Scientist: The target is a DUF309 domain-containing protein from unclassified Chloroflexota: MSGSGRTPPRTVRQGGRLKAYRPIGEVERRAAFAAAVAAYERGDAFLAHELLEPAWMGTADEAERDLYQGLIKLAAAEVHAVRGNATGVGKNLRGALQRLERADRGGFHGGLDLPALCGAIAARLAGLEAGDEWASRPLAKPILPGR

The starting nanobody, numbered sequentially along its chain, is: QVQLVESGGGLVQAGGSLRLSCAASGRTISSYTMGWFRQAQGKEREFVATIFWGGGATYYTNSVKGRFTISRDDATNTVYLQMNSLKPEDTAIYYCAAVERRIYGRPVSEDGWDYWGQGTQVTVSS

Predicted starting complex, target first:
């Protein structure tokens, strides 16, 4: 019965791998979020994605988690667009839309205008469905609208 | 649930303009994506335009881009379709449609919409 007397470290699953769950406080989560928003709007979608991962892993609130995961997927869509992967753009935009809509319903917006953001994502998805070239290309001005 | 009533159709000469209205009742449309479809005699209903549930983002079928403008007024629970530079090919019954926050985003397909109006006739004479 060795080792059974202590609680094992918490883990979360990401991309089929187990990762150590490391909660961070609200102040640190807000700072990571603000930095990620700024990185995304500078066109550094990869950095935005990386900054949001600890915020996502560090929160138990469902709406807050949906906000972070939605923005992670939105940033991933831009990474795919830079790499010329239109299928990856569409998959990630659909996932982003689902998560951000849930965050909005749950009342966690992080200072963003989530309805406006979701509308922009949906318009881009309609363009992808129609085969419009602009919809699969990187955004010239990535903007996260504020409230 | 949501009831949609179109108005503003009629007979207009080619090159003219017409403004369609879609009055919604039962629920406020602020969380709804709204759209317009049309059906010409003997043809399938086709997508015209949509305005998404937030932020005023829109999408149009290619044949109406630059001529038609969809808009919404959430305070009056009404959606509009301004139709300029009308052509005989625009002759159709125009339908207003609604869906609440369509997560899976298929606005060009009529099966992506839950609520429909009865339609209003637009006839464009040459």
């Amino acid at each position: 019965m060795s080792g059974s007397g202590r609680t094992p470290p918490r883990t979360v699953r990401q991309g089929g791998r187990l990762k150590a769950y490391r909660p961070i406080g609200e102040v640190e989560r807000r700072a990571a979020f603000a930095a990620a928003v700024a990185a995304y709007e500078r066109g550094d979608a990869f950095l935005a994605h990386e900054l949001l991962e600890p915020a996502w892993m560090g929160t138990a609130d469902e709406a807050e988690r949906d906000l972070y995961q939605g923005l992670i997927k939105l940033a991933a869509a831009e990474v795919h667009a830079v790499r010329g992967n239109a299928t990856g753009v569409g998959k990630n935009l659909r996932g982003a839309l689902q998560r951000l809509e849930r965050a909005d319903r749950g009342g966690f917006h992080g200072g963003l205008d989530l309805p406006a953001l979701c509308g922009a994502i949906a318009a881009r998805l309609a363009g992808l469905e129609a085969g419009d070239e602009w919809a699969s290309r990187p955004l010239a001005k990535p903007i996260l609208p504020g409230r | 649930q949501v009831q949609l009533v179109e108005s503003g159709g009629g007979l207009v000469q080619a090159g003219g303009s017409l403004r369609l209205s879609c009055a919604a009742s039962g629920r406020t449309i602020s969380s709804y994506t709204m759209g317009w479809f049309r059906q010409a005699q003997g043809k399938e209903r086709e997508f015209v335009a949509t305005i998404f549930w937030g932020g005023g983002a829109t999408y149009y079928t290619n044949s109406v881009k630059g001529r038609f403008t969809i808009s919404r007024d959430d305070a009056t629970n009404t959606v509009y379709l301004q139709m300029n530079s009308l052509k005989p090919e625009d002759t159709a019954i125009y339908y207003c449609a609604a869906v609440e926050r369509r997560i899976y985003g298929r606005p060009v397909s009529e099966d992506g919409w839950d609520y429909w109006g009865q339609g209003t006739q637009v006839t464009v004479s040459s």

Colleague: Every structure and binding outcome here is a computed prediction, not a laboratory measurement.

Scientist: Is F52W+G55V worse at binding than the starting design?

Colleague: Yes, it is predicted to be far worse. In the binder's CDR2, Phe52 rests on the target's helical Gly119, Ala122 and Ala123, while Gly55 grazes Pro115 and Ala116. Such small target residues let a ring lie close, so extra bulk may crowd the fit. The variant has no reliable pose, and the start remains the working design.

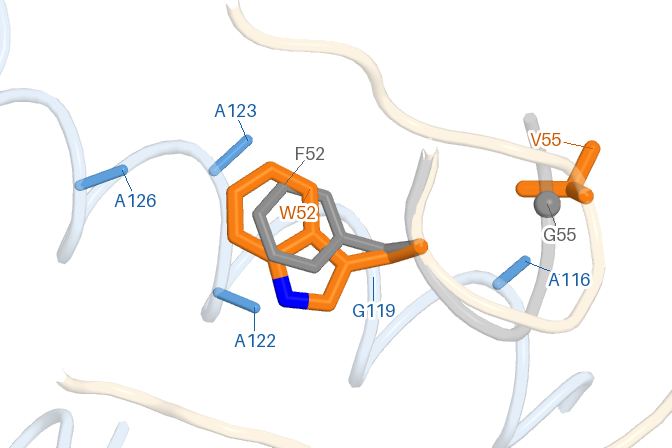
F52W+G55V overlaid on the earlier pose near target Ala116, Gly119 and Ala122, with old side chains gray, new ones orange and target residues blue. The close-ups each come from a single predicted structure, whose polar contacts are dashed; the description keeps to bonds found in a majority of the models.

Scientist: Does G54R+A57F bind more tightly or more loosely than the working design?

Colleague: Much more loosely, by prediction, with no dependable placement. Binder Gly54 skims the target's Pro115, Ala116 and Gly119, and binder Ala57 sits against that same glycine. Large side chains plausibly keep CDR2 from approaching the helix.

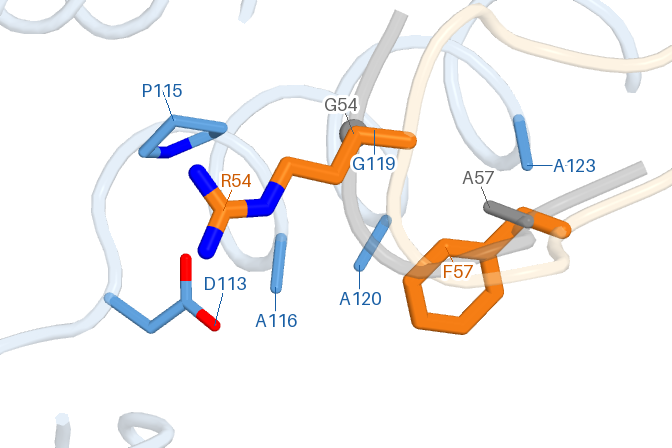
G54R+A57F beside target Pro115, Ala116 and Gly119.

Scientist: Is F52V+G54N a gain, a loss or neutral?

Colleague: A large predicted loss. Valine offers less surface than the binder's Phe52 ring, and asparagine adds a polar group near the target's Pro115. Either could matter, but the pose is too uncertain to tell.

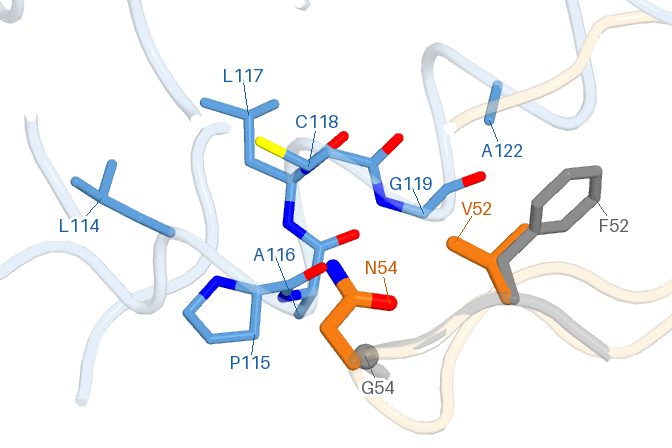
F52V+G54N overlaid on the earlier pose near target Pro115, Gly119 and Ala122.

Scientist: Does F52Y+W53R+T58W+R106Y retain, exceed or fall short of the working design's binding?

Colleague: It falls far short in the model and finds no convincing pose. Binder Trp53 lies against the target's Glu101, Pro115 and Cys118; arginine might suit the glutamate but gives up a broad ring. Binder Phe52 also gains a hydroxyl, while Thr58 and Arg106 only brush the target's Ala123 and Glu129, respectively. The blame can't be divided.

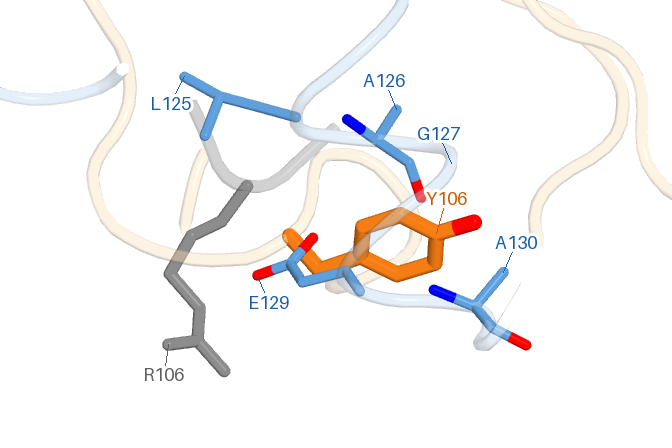
R106Y overlaid on the earlier pose near target Ala126 and Glu129.

Scientist: What's the verdict on R106D+P107I+E110P+W113Y?

Colleague: Unfavourable, with far weaker predicted binding and no trustworthy pose. These edits are all in CDR3. Aspartate puts negative charge near the target's Glu129, and isoleucine replaces the proline resting on target Ala126. Binder Glu110 and Trp113 have no lasting target contacts, though changing them could reshape the loop.

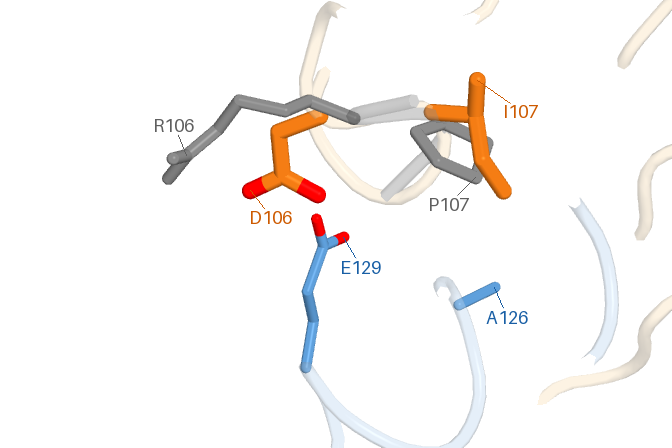
P107I+R106D beside target Ala126 and Glu129.

Scientist: Could F52I+Y104R cost the binder some of its grip?

Colleague: Yes, the modelled grip loosens sharply, leaving no clear pose. Isoleucine keeps binder position 52 hydrophobic, but its branched shape may cover the helix less well than a flat ring. Binder Tyr104 only grazes the target's Gln98, so its contacts say little about arginine's effect.

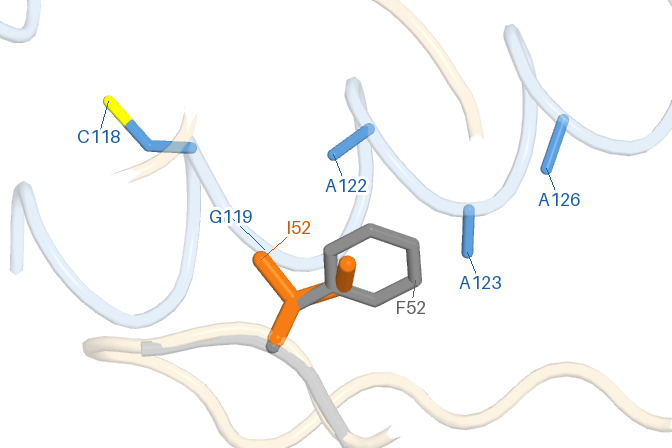
F52I overlaid on the earlier pose near target Gly119, Ala122 and Ala123.

Scientist: Is F52T+Y59F+R106K worse than the working design?

Colleague: Yes, predicted binding is much worse, and placement is uncertain. In CDR2, Tyr59 leans on the target's Ala126 and Gly127 and hydrogen-bonds to Asp132 in a target loop. Phenylalanine lacks the hydroxyl for that bond. Lysine preserves the charge at binder position 106, but threonine removes the ring at 52, so the hydroxyl isn't the only suspect.

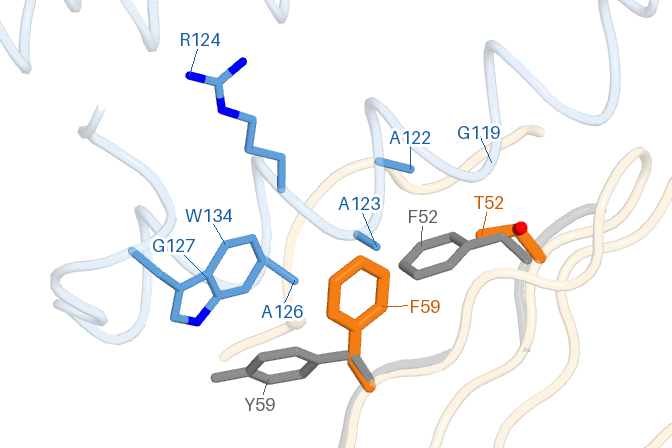
Y59F+F52T overlaid on the earlier pose near target Ala122, Ala123, Ala126 and Gly127.

Scientist: Does F52Q+Y59R bind more tightly or more loosely?

Colleague: Far more loosely, the prediction says, with no settled pose. Arginine could in principle pair with the target's Asp132, but both edits put flexible, polar side chains where binder rings cover alanines and glycines. That probably suits this surface poorly.

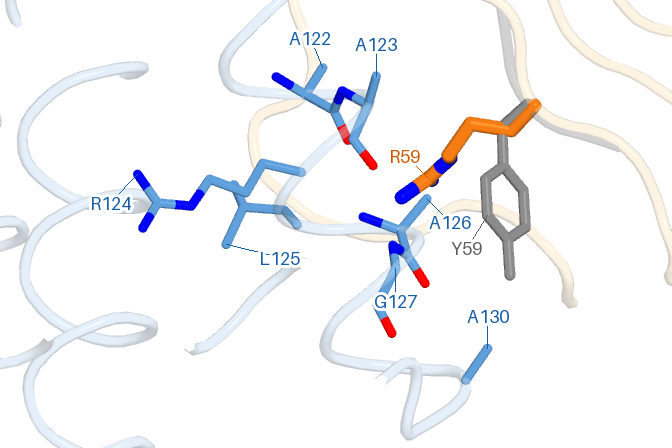
Y59R overlaid on the earlier pose near target Ala123, Ala126 and Gly127.

Scientist: How would you label F52L+Y59M+R106Y+V108G: gain, loss or neutral?

Colleague: A heavy computed loss, without a credible pose. Leucine and methionine are hydrophobic, but neither has a flat face or a hydroxyl for the target's Asp132. Hydrophobicity alone may be insufficient, although the CDR3 edits, both at light contacts with target Glu129, cloud that inference.

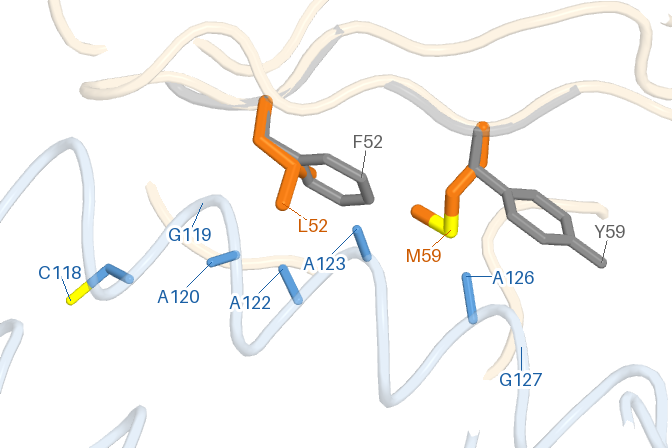
Y59M+F52L overlaid on the earlier pose near target Gly119, Ala122, Ala126 and Gly127.

Scientist: Does F52L+P107K match, exceed or fall short of the working design?

Colleague: Its predicted binding falls far short, and the pose is unresolved. The binder loses its Phe52 ring and puts a charge where Pro107 meets the target's nonpolar Ala126. Phe52 looks important by now, though it has never changed alone.

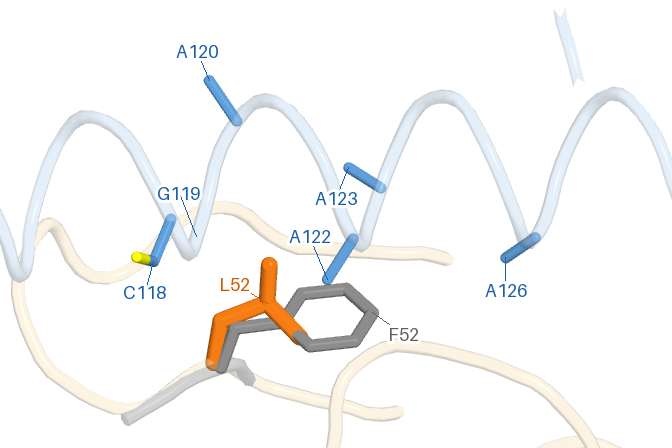
F52L overlaid on the earlier pose near target Gly119, Ala122 and Ala123.

Scientist: And the verdict on Y59N+E100D+R101N+P107I?

Colleague: Strongly unfavourable in the prediction, with no firm placement. In CDR3, the binder's Arg101 forms a salt bridge with the target's Asp104, which neutral asparagine cannot replace. The Tyr59 ring and Pro107 also leave target Ala126, while binder Glu100 has no steady contact to lose. Several supports go at once.

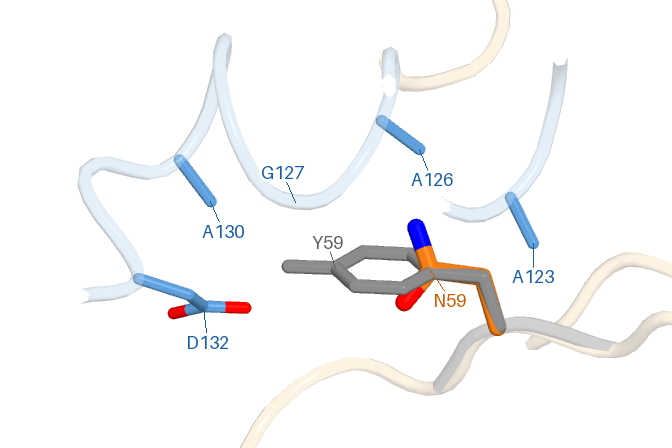
Y59N overlaid on the earlier pose near target Ala126, Gly127 and Asp132.

Scientist: Could V99K+R102K+G105T weaken the grip?

Colleague: No, the predicted grip tightens greatly, and this becomes the working design. The edited residues' own contacts don't explain it. Binder position 99 stays off the target, 102 shifts its faint contact from target Leu97 to Glu101, and 105 stops brushing Glu129. However, the binder's unedited Tyr104 now nestles against target Ala122 and Leu125 and hydrogen-bonds to the backbone of Ala126. The edits may together reshape CDR3 to bring that ring into play.

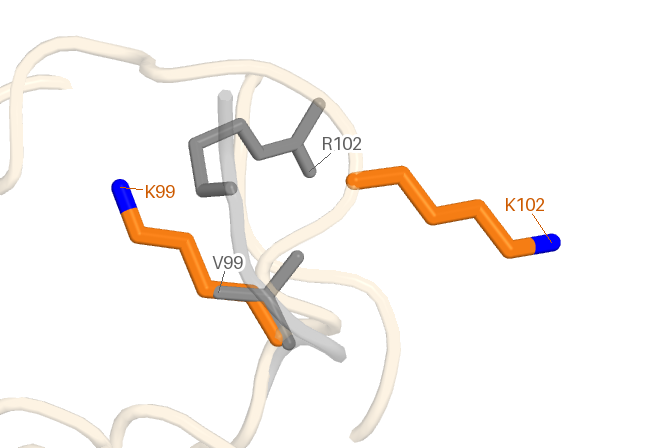
R102K+V99K with the old binder overlaid on the new pose, and no target residue close enough to draw.

Scientist: Is K102R+P107L worse at binding than that design?

Colleague: No, it is predicted to be better, and both edits carry forward. Binder Leu107 reaches target Leu125 as well as Ala126, and its backbone hydrogen-bonds to Glu129. Unlike proline, leucine has a backbone NH to donate, which may help, though isoleucine and lysine had one too in the earlier, weaker combinations.

Binder Tyr104 gives up Leu125 and its bonds to Ala126 and Glu129, instead lying against and hydrogen-bonding to target Glu101. Binder Tyr59 adds packing against Asp132. These gains apparently outweigh any repulsion between the restored binder Arg102 and the target's Arg105.

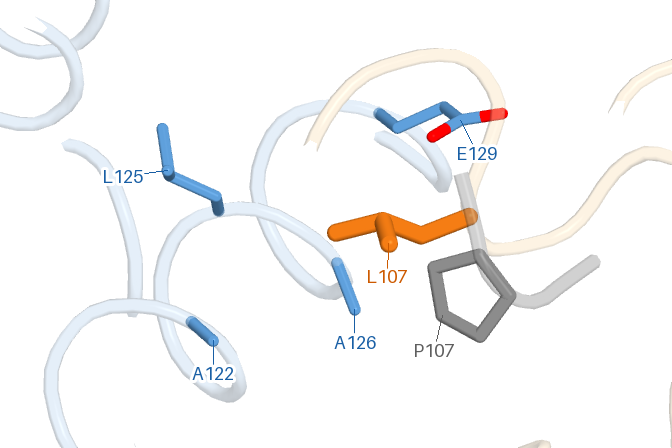
P107L beside target Leu125, Ala126 and Glu129.

Scientist: Does S31D+I103N+R106G+L107A bind more tightly or more loosely?

Colleague: More tightly in the model, so it becomes the working design. Binder Ala107 keeps the backbone bond to Glu129 without leucine's packing, suggesting that a large side chain is dispensable there. Gly106 just skims target Arg94 and Glu129, while binder positions 31, in CDR1, and 103 have no steady contact before or after.

Elsewhere, binder Arg101 gains a salt bridge to target Glu101 and regains the one to Asp104. Binder Tyr59, Tyr104 and Val108 lose packing on Asp132, Ala122 and Ala130, respectively. A more pliable loop may help the arginine reach both acids, but no single edit can take the credit.

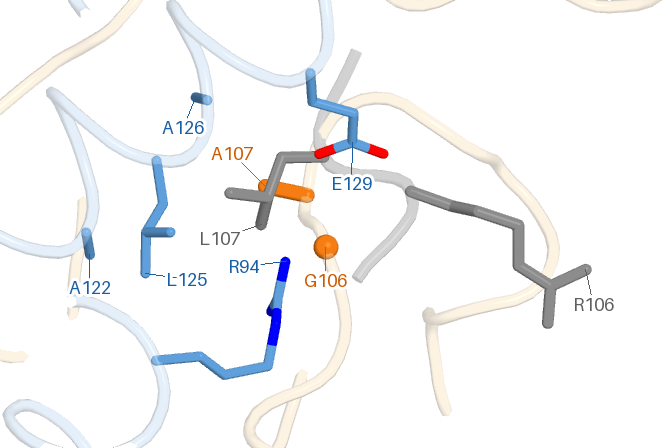
L107A+R106G beside target Arg94, Leu125, Ala126 and Glu129.

Scientist: Gain, loss or neutral for Y104S+G106Q+V108F+S109T?

Colleague: A large computed loss. In the working design, binder Tyr104 spreads across the target's helical Leu97, Gln98 and Glu101 and hydrogen-bonds to that glutamate. Serine keeps the backbone bond to target Arg94 and adds a bond to Gln98, but loses the ring's contacts. Binder Thr109 lacks Ser109's backbone bond to Glu129. Gln106 now presses on Glu129, and Phe108 keeps its backbone bond there while trading Ala126 for Ala130, but these evidently don't compensate.

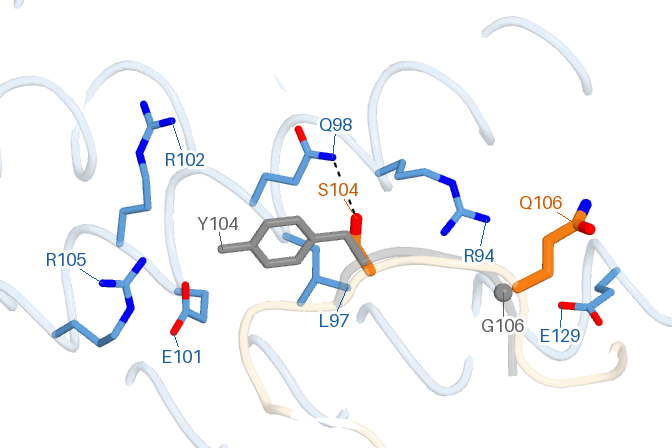
Y104S+G106Q beside target Arg94, Leu97, Gln98, Glu101 and Glu129.

Scientist: Does G55Y+Y104F+G106V retain, exceed or fall short of the working design's binding?

Colleague: It falls far short, by prediction. Binder Phe104 preserves the packing and the backbone bond to Arg94, but cannot hydrogen-bond to target Glu101. Val106 presses on Glu129 while binder Val108 loses its backbone bond there, so a side chain at 106 may disturb the loop. Tyr55 loses glycine's light touch on Pro115 and Ala116. Any of these could contribute.

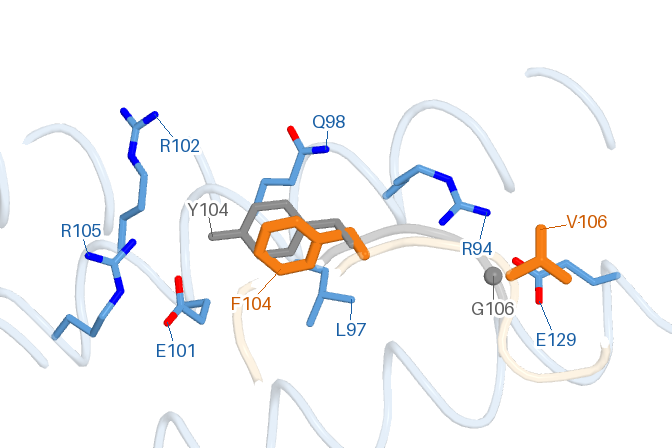
Y104F+G106V beside target Leu97, Gln98, Glu101 and Glu129.

Scientist: What's the verdict on Y59I+R101E+V108F?

Colleague: Unfavourable, with much weaker predicted binding and no reliable pose. Glutamate at binder position 101 faces the target's Glu101 and Asp104, probably turning attraction into repulsion despite the nearby target Arg105. Isoleucine removes Tyr59's ring and its bond to Asp132, and phenylalanine adds bulk where Val108 meets Ala126 and Glu129.

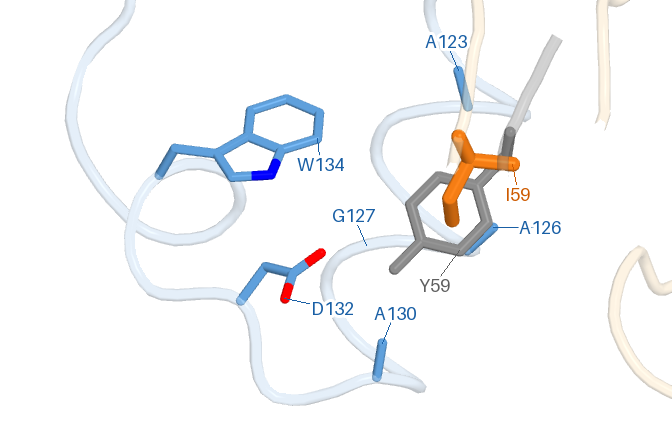
Y59I beside target Ala126, Gly127, Ala130 and Asp132.

Scientist: Which design is best overall?

Colleague: The one from step 14, with a confidently modelled interface and far better predicted binding than the start. It carries S31D+V99K+I103N+G105T+R106G+P107A, and its sequence is: QVQLVESGGGLVQAGGSLRLSCAASGRTISDYTMGWFRQAQGKEREFVATIFWGGGATYYTNSVKGRFTISRDDATNTVYLQMNSLKPEDTAIYYCAAKERRNYTGAVSEDGWDYWGQGTQVTVSS

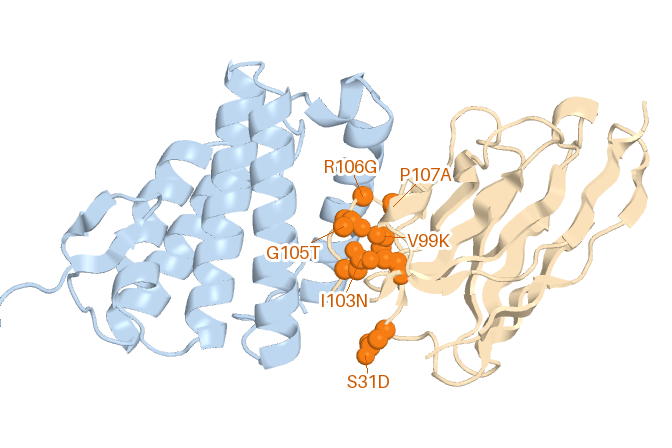
The final complex, with the target pale blue, the binder pale orange and side chains that differ from the start as orange spheres.

Scientist: So what does this target want from a binder?

Colleague: The predictions favour aromatic CDR2 side chains against a helix rich in small residues: Phe52 on target Ala122 and Ala123, Trp53 on Glu101, Pro115 and Cys118, and Tyr59 on Ala126, Gly127 and Ala130, with its hydroxyl reaching Asp132. Binder positions 54, 55 and 57 seem best kept small.

In CDR3, they favour positive Arg101 between the target's Glu101 and Asp104, and Tyr104 supplying both a ring for target Leu97 and Gln98 and a hydroxyl for Glu101. Glycine at binder position 106 accompanies a stretch, Ala107, Val108 and Ser109, whose backbone holds target Glu129.

Avoid replacing those rings, removing the tyrosine hydroxyls, neutralising or reversing the charge of binder Arg101, or crowding the loop near Glu129. Since the edits always come in groups, these preferences are inferences, and each position's own contribution remains uncertain.